Designing a minibinder against single-stranded DNA-binding protein

The target, single-stranded DNA-binding protein: MESKMKTFAEFQILGRIGKVREVGQTTRVSICANYAFKDRNGETKDKPYWNEITIWSDSARKYVRDYAKPGDLVSARGTLKQGSFEKEGEKVYTVDLNCDDFSILASAKTDKSDEETEAAPETEKKTAKRK

The starting design, a 94-residue helical minibinder: GELRERLRRLLEEVAAEHRELREEAERSPELDPEGVARRFRIMRDLAREGDFGQAESAMRGYVLLRERLGDEEAARRARRTLEEFERLYRRLLQ

A model of the two together, with the target as the first chain:
């Protein structure tokens, strides 16, 4: 009987959605986590940490498609892996954030201009209608 | 089944606490109280439809949110409920 230590590499993000985009059979979500820190002068600065996660499962993709909006407060957790590809003969390293758990925790605050934004479906209808 | 019913009851325990979070959101410029309430209703609806994986993810996020808001007592309660939910859900997946 062999005993092996289980290992892992995981990420966790609590932040606000920037963009949601579809890429092949995946959904990509950019999330901003803002960090406060003190610089060398002792002044507090905000530094936005942007990360893009990838959602693979059809049910999670549908959840995001149906409910997620820019600005929503979300939690994301999953596994991370360094990837790479070649560009012009050189390796370019990436970080793949493969999301296993995603949830929307609070909708972005709605202001009164959102009622005027409902006219945007007319623009979407024109775009969908032409092709 | 009986495991699914127990899972739904645990989810309702967390959902019942959403009233406290909604009240805190009324005092927070970063949270919209109705936006909080809407997301808990969606979580319950998903669990009723049998999507316990998404419900587990939502409960995990709720614990994290409570921790970041500094309400350690609420976070501890939610963590205990989440741990039981995770245990039962893993049994369901077997």
């Amino acid at each position: 009987m062999e005993s092996k230590m289980k290992t892992f590499a995981e990420f966790q993000i609590l932040g606000r959605i920037g963009k949601v985009r579809e890429v092949g059979q995946t959904t990509r979500v950019s999330i901003c986590a803002n960090y406060a820190f003190k610089d060398r002068n002792g002044e507090t600065k905000d530094k936005p940490y942007w990360n893009e996660i990838t959602i693979w499962s059809d049910s999670a993709r549908k959840y995001v498609r149906d409910y997620a909006k820019p600005g929503d407060l979300v939690s994301a957790r999953g596994t991370l892996k360094q990837g790479s590809f070649e560009k012009e003969g050189e390796k370019v390293y990436t970080v793949d954030l493969n999301c296993d758990d995603f949830s929307i925790l609070a909708s972005a605050k709605t202001d009164k201009s959102d009622e005027e934004t409902e006219a945007a479906p007319e623009t979407e209808k024109k775009t969908a209608k032409r092709k | 089944g009986e495991l699914r019913e127990r899972l739904r009851r645990l989810l309702e325990e967390v959902a019942a606490e959403h009233r406290e979070l909604r009240e805190e959101a009324e005092r927070s410029p970063e949270l919209d109280p109705e936006g909080v309430a809407r997301r808990f209703r969606i979580m319950r609806d998903l669990a009723r439809e049998g999507d316990f994986g998404q419900a587990e993810s939502a409960m995990r996020g709720y614990v994290l949110l409570r921790e970041r808001l500094g309400d350690e007592e609420a976070a501890r309660r939610a963590r205990r409920t989440l741990e039981e939910f995770e245990r039962l859900y893993r049994r369901l997946l077997q």

The site combined strands of the target with a neighbouring helix. The helix presented the aromatic rings of Tyr63 and Tyr67, which met Leu46 and Ile42, respectively, from the binder's second helix. One target strand, running from Asp101 to Leu105, offered a negative charge, backbone groups available for hydrogen bonds, and nonpolar side chains. The binder engaged it with Arg39 from the second helix and with Gln54, Ser57, Arg60 and Leu65 from the third. Binder Leu64 and Arg68 lay against target Leu14 on another strand, while the loop before the binder's second helix reached target Arg16 and Lys109.

Nothing was measured in a laboratory: the structures were predicted, and each outcome was judged by the model's score for the interface. Each trial started from the running best and was compared with it. All mutations were in the binder.

Trial 1. Arg19Pro outperformed the starting design in silico. Position 19 lay in the first helix, and neither arginine nor proline kept up any contact with the target, so contacts did not explain the gain. Proline lacks a backbone amide hydrogen and tends to bend a helix, which may have altered the binder's own shape. The mutation was carried forward.

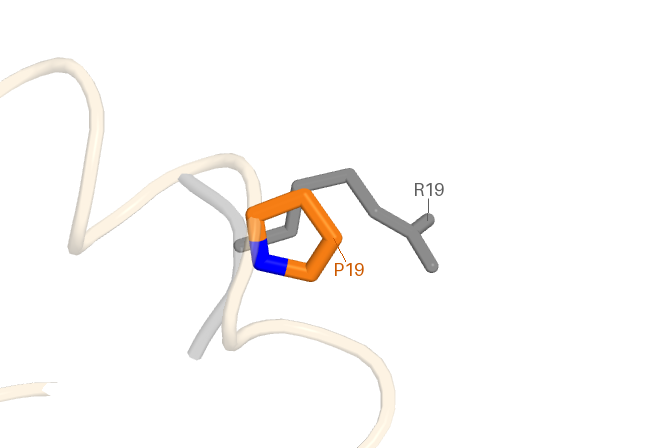
Arg19Pro, with the old binder laid onto the new pose, the old side chain gray and the new one orange; target residues are blue in close-ups, though none is near enough to appear here. The close-ups each come from a single predicted structure, whose polar contacts are dashed; the discussion ignores those that don't recur across predictions.

Trial 2. Leu31Gln + Arg39Met + Ile42Met was far inferior by the score. In the running best, loop residue Leu31 made a backbone hydrogen bond to target Lys109, Arg39 hydrogen-bonded to the backbone of target Ile104 and rested on Leu105, and Ile42 lay against target Tyr67. The variant could not be placed reliably on the target, so there were no new contacts to interpret. No single mutation could be blamed, and the set was dropped.

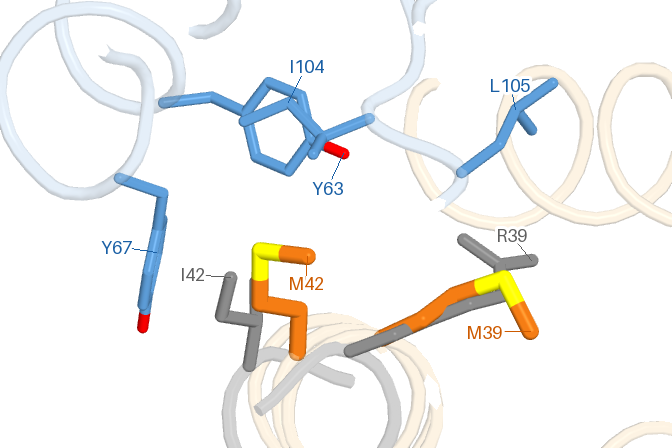
Arg39Met and Ile42Met, with target Tyr63, Tyr67, Ile104 and Leu105.

Trial 3. Gln54Leu, in the third helix, was predicted to weaken binding greatly. Glutamine had both leaned on target Tyr63 and hydrogen-bonded to the backbone of target Phe102. Leucine kept the Tyr63 contact and added target Ser59 and Ala60, but its hydrocarbon side chain could make no hydrogen bond. The polar link to the strand was apparently worth more than extra packing on the helix, and Gln54 stayed.

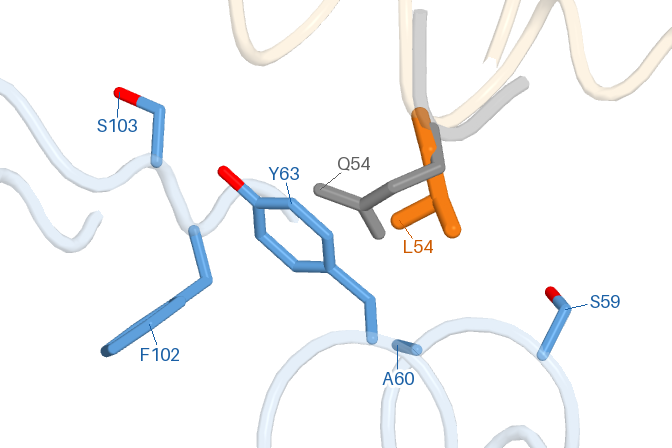
Gln54Leu among target Ser59, Ala60, Tyr63, Phe102 and Ser103.

Trial 4. With Leu46Asp, the design underperformed badly in silico. Leucine in the second helix had covered target Tyr63, whereas aspartate found no lasting partner. Other contacts shifted too: binder Gln54 and Ser57 lost their hydrogen bonds to target Phe102 and Ser103, binder Arg39 gained one to Tyr63, and binder Leu31 and Tyr62 met target Leu73 and Leu105, respectively. A short, charged side chain is costly to bury against an aromatic ring, and that mismatch probably unsettled the wider interface. Leu46 was retained.

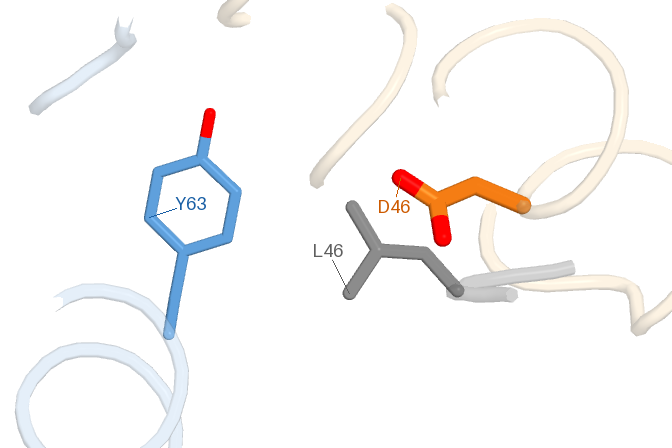
Leu46Asp beside target Tyr63.

Trial 5. Leu64Tyr proved much inferior by the score. Leucine in the third helix had touched target Leu14. Tyrosine instead hydrogen-bonded to target Gln12 and lay against Gln12, Ser75 and Arg77. The larger ring may have traded a useful nonpolar contact for polar surface that was already well served by water. A longer list of neighbours did not make a better design, and the mutation was discarded.

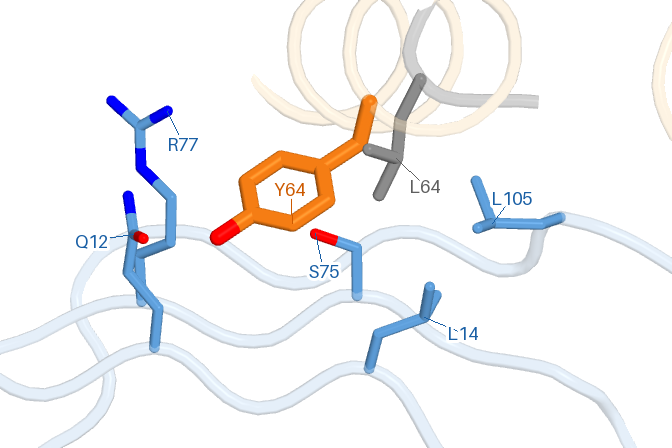
Leu64Tyr with target Gln12, Leu14, Ser75, Arg77 and Leu105.

Trial 6. For Gly61Val, the prediction was much weaker binding. Glycine, in the third helix, had only grazed target Ser103 and Leu105, and with valine the model found no dependable arrangement of the complex. The likely reason was lack of room: glycine lets a helix approach a strand closely, and a branched side chain could wedge them apart. The running best kept its glycine.

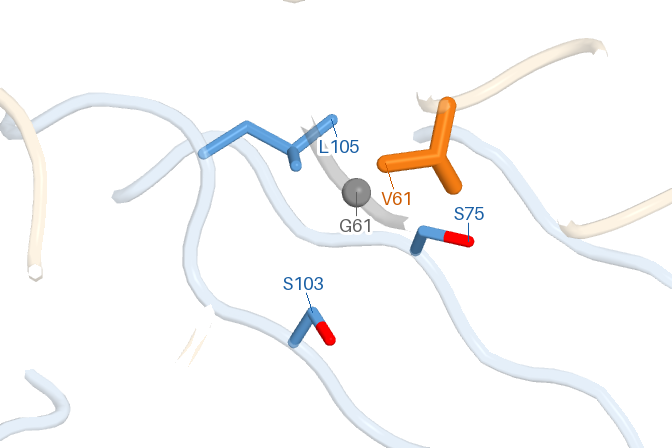
Gly61Val with target Ser75, Ser103 and Leu105.

Trial 7. Leu46Met underperformed the running best in silico, though less severely than aspartate had. Methionine still lay on target Tyr63, and binder Arg38 gained a contact with target Tyr67, so the contacts alone did not account for the decline. Taken together, the substitutions at position 46 suggested that nonpolar character mattered and that leucine's compact shape suited the ring better than a flexible chain. Leucine remained.

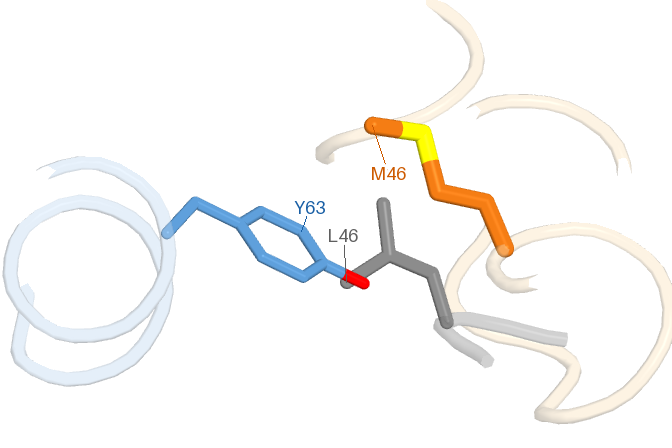
Leu46Met beside target Tyr63.

Trial 8. Glu30Gly + Gln54Leu + Ser57Asn came out far inferior by the score. Loop position 30 lost its backbone hydrogen bond to target Arg16. Leu54 touched target Ala60 and Tyr63 but again lacked the bond to Phe102. Ser57 had made a hydrogen bond to target Asp101 and a backbone hydrogen bond with Ser103, whereas asparagine merely brushed the stretch from Asp100 to Ser103. Gln54Leu had been very costly alone, so the effect of its companions remained unknown. None was kept.

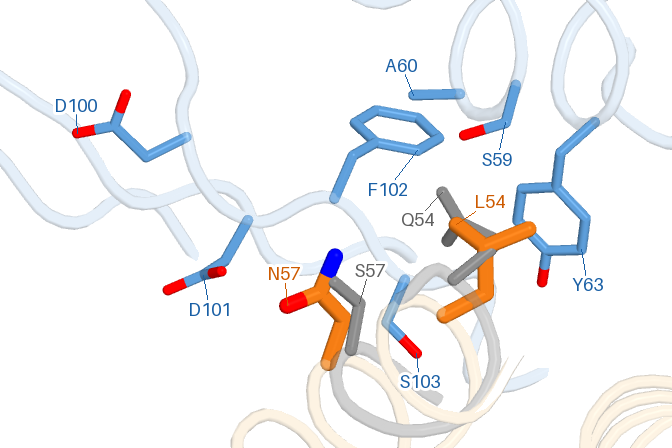
Gln54Leu and Ser57Asn, with target Ser59, Ala60, Tyr63 and Asp100 through Ser103.

Trial 9. Glu30Pro + Ile42Asn + Leu64Ile was predicted to weaken binding sharply. The original residues had supplied a backbone hydrogen bond to target Arg16 and packing against target Tyr67 and Leu14, respectively. The variant's placement was too uncertain to show what replaced them. Proline could have constrained the loop, asparagine could have been too polar for the tyrosine ring, or isoleucine could have fitted the helix less well. The trial did not separate these possibilities, and the running best stood.

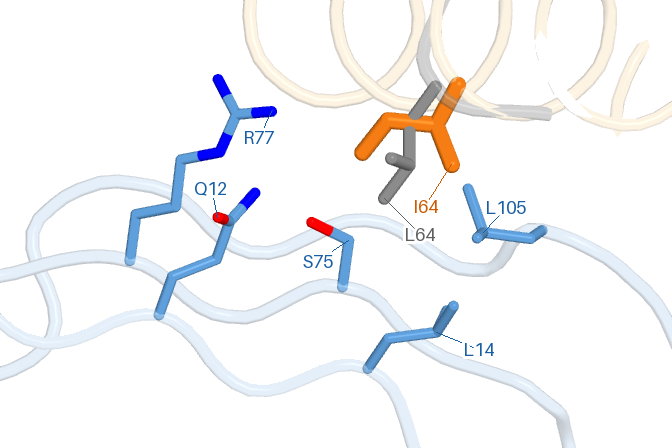
Leu64Ile with target Gln12, Leu14, Ser75, Arg77 and Leu105.

Trial 10. Pro33Tyr + Arg39Lys + Leu64Phe underperformed by a wide margin in silico. Position 33, at the start of the second helix, had no persistent target contact before or after. Lys39 preserved arginine's contacts with the target's Ile104 backbone and Leu105, and added a hydrogen bond to Ser103. Phe64 kept target Leu14 and also reached Leu105, while binder Glu30 gained a salt bridge with target Arg16. These additions did not explain the loss, which may have arisen within the binder's own fold. The mutations were set aside.

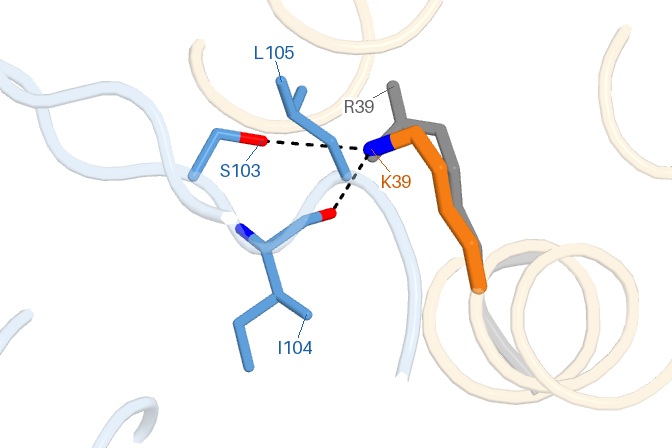
Arg39Lys with target Ser103, Ile104 and Leu105.

Trial 11. By the score, Gln54Trp was greatly inferior. Where glutamine had bridged target Tyr63 and the Phe102 backbone, tryptophan left the complex without a trustworthy structure. Its bulky, rigid ring probably could not reproduce that geometry. As with leucine, the result pointed to a need for a slender side chain with a polar tip, and Gln54 was kept.

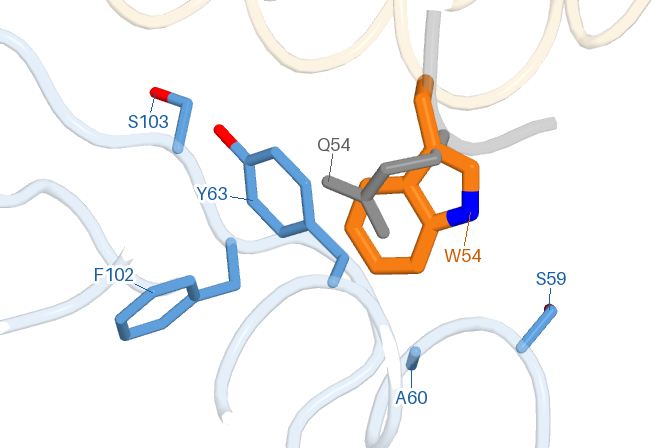
Gln54Trp among target Ser59, Ala60, Tyr63, Phe102 and Ser103.

Trial 12. Arg39Met, this time alone, was predicted to strengthen binding greatly. Methionine gave up arginine's hydrogen bond to the backbone of target Ile104, kept the contact with Leu105 and added Ala106. This nonpolar patch plausibly preferred an uncharged partner to a partly buried charge. The mutation joined the running best. It had also been part of trial 2, which implied that the loss there came from one or both of its companions, or from the combination.

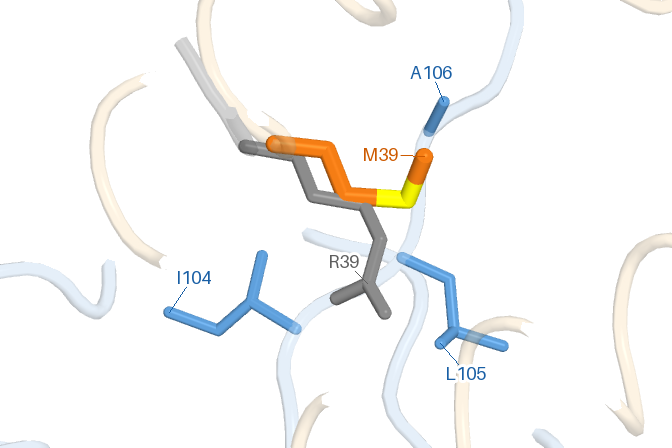
Arg39Met with target Ile104, Leu105 and Ala106.

Trial 13. Leu31Phe underperformed in silico. In the new running best, this loop leucine rested on target Ala106. Phenylalanine held that contact and extended to target Leu73, so no lost contact explained the result. The larger ring may have been awkward for the loop to accommodate. Leu31 stayed.

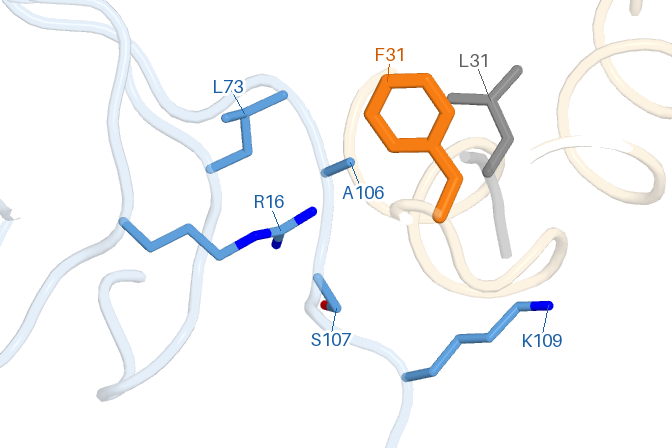
Leu31Phe, with the old binder laid onto the new pose, near target Arg16, Leu73, Ala106, Ser107 and Lys109.

Trial 14. His18Glu + Pro29Val + Asp32Ser was superior by the score. Position 18, in the first helix, had no stable target contact in either form, and loop position 29 only skimmed target Ala108 in both. Asp32 had made glancing contact with target Ser107 and Ala108. Serine paired backbone to backbone with Ser107, also bonded to that backbone through its hydroxyl, and settled against Ala108 and Lys109. This closer fit of the loops was a plausible source of the gain, although Asp32Ser was never tested alone. All three mutations were carried forward.

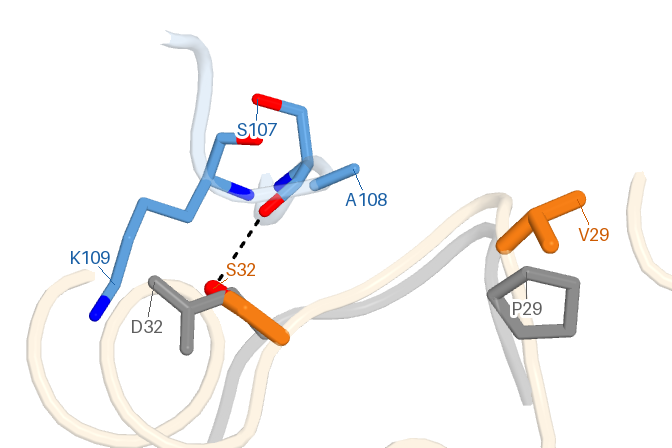
Asp32Ser and Pro29Val, with target Ser107, Ala108 and Lys109.

Trial 15. Met39Val left predicted binding about unchanged. Valine covered target Leu105 and Ala106 as methionine had, supporting the idea that nonpolar character mattered more than length here. Nearby, binder Ser28 and Leu31 gained backbone hydrogen bonds to target Lys109, and binder Arg38 met target Lys69. In exchange, binder Glu30 lost its backbone pairing with target Ala108, Leu31 left target Ala106, and Ser32 lost its side-chain bond to target Ser107. These shifts seemed to cancel, and Met39 was retained.

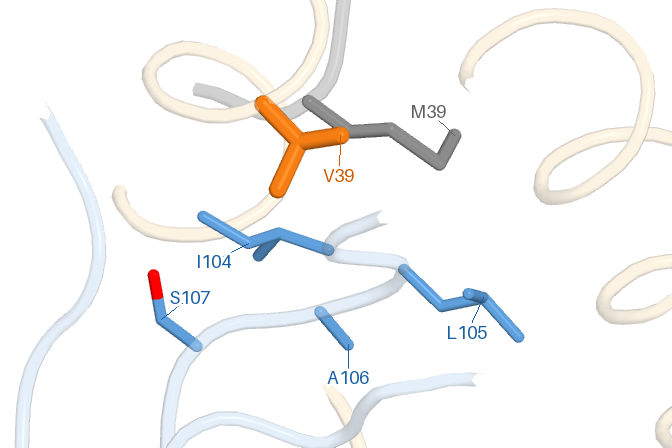
Met39Val with target Ile104, Leu105, Ala106 and Ser107.

Trial 16. Leu92Tyr was roughly level with the running best by the score. Neither residue at this position in the fourth helix engaged the target consistently, which fitted the neutral result. The mutation was not adopted.

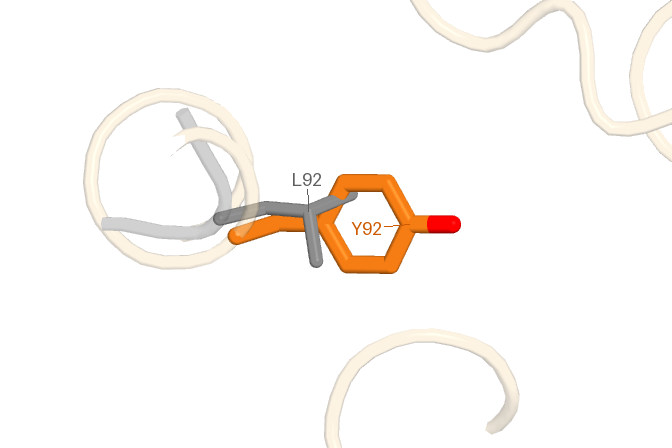
Leu92Tyr, with no target residue near enough to be drawn.

The overall best was the design from trial 14, carrying His18Glu + Arg19Pro + Pro29Val + Asp32Ser + Arg39Met. It far outperformed the starting design in silico, and its interface was predicted with confidence.

Its sequence: GELRERLRRLLEEVAAEEPELREEAERSVELSPEGVARMFRIMRDLAREGDFGQAESAMRGYVLLRERLGDEEAARRARRTLEEFERLYRRLLQ

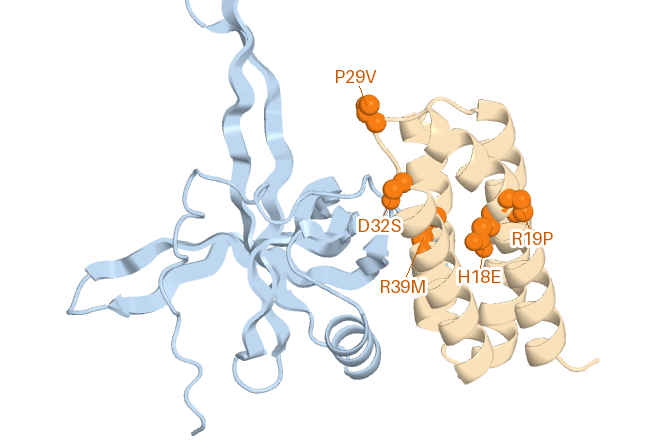
The whole final complex, with the target pale blue, the binder pale orange and the side chains that differ from the start as orange spheres.

For this target, the predictions favored nonpolar side chains over the nonpolar patches and well-placed hydrogen bonds along the exposed backbone. Target Leu105 and Ala106 were best served by methionine or valine at binder position 39. Target Tyr63 preferred leucine at binder position 46, with Ile42 alongside spanning Tyr63 and Tyr67. Binder position 54 called for glutamine, which could touch Tyr63 while bonding to the backbone of target Phe102, and position 61 appeared to need the small size of glycine. The target loop from Ala106 to Lys109 was matched by binder residues 30 to 32, with leucine preferred at 31 and a small, polar serine probably helpful at 32. Away from the interface, Pro19 was favored for reasons the contacts did not reveal.

Other contacts in the final model were never tested individually. Binder Ser57 bonded to target Asp101 and Ser103, binder Arg60 and Arg38 formed salt bridges with target Asp101 and Asp72, and binder Asp51 bonded to target Ser59. Binder Val36 and Arg68 lay against target Ala106 and Leu14.

The changes to avoid, according to the predictions, were aspartate or, less severely, methionine at binder position 46, hydrophobic replacements at 54, added bulk at 61, tyrosine at 64, phenylalanine at 31 and a return to arginine at 39. Extra contacts alone were a poor guide, since the favored side chains were those whose size and polarity seemed to match the surface in front of them.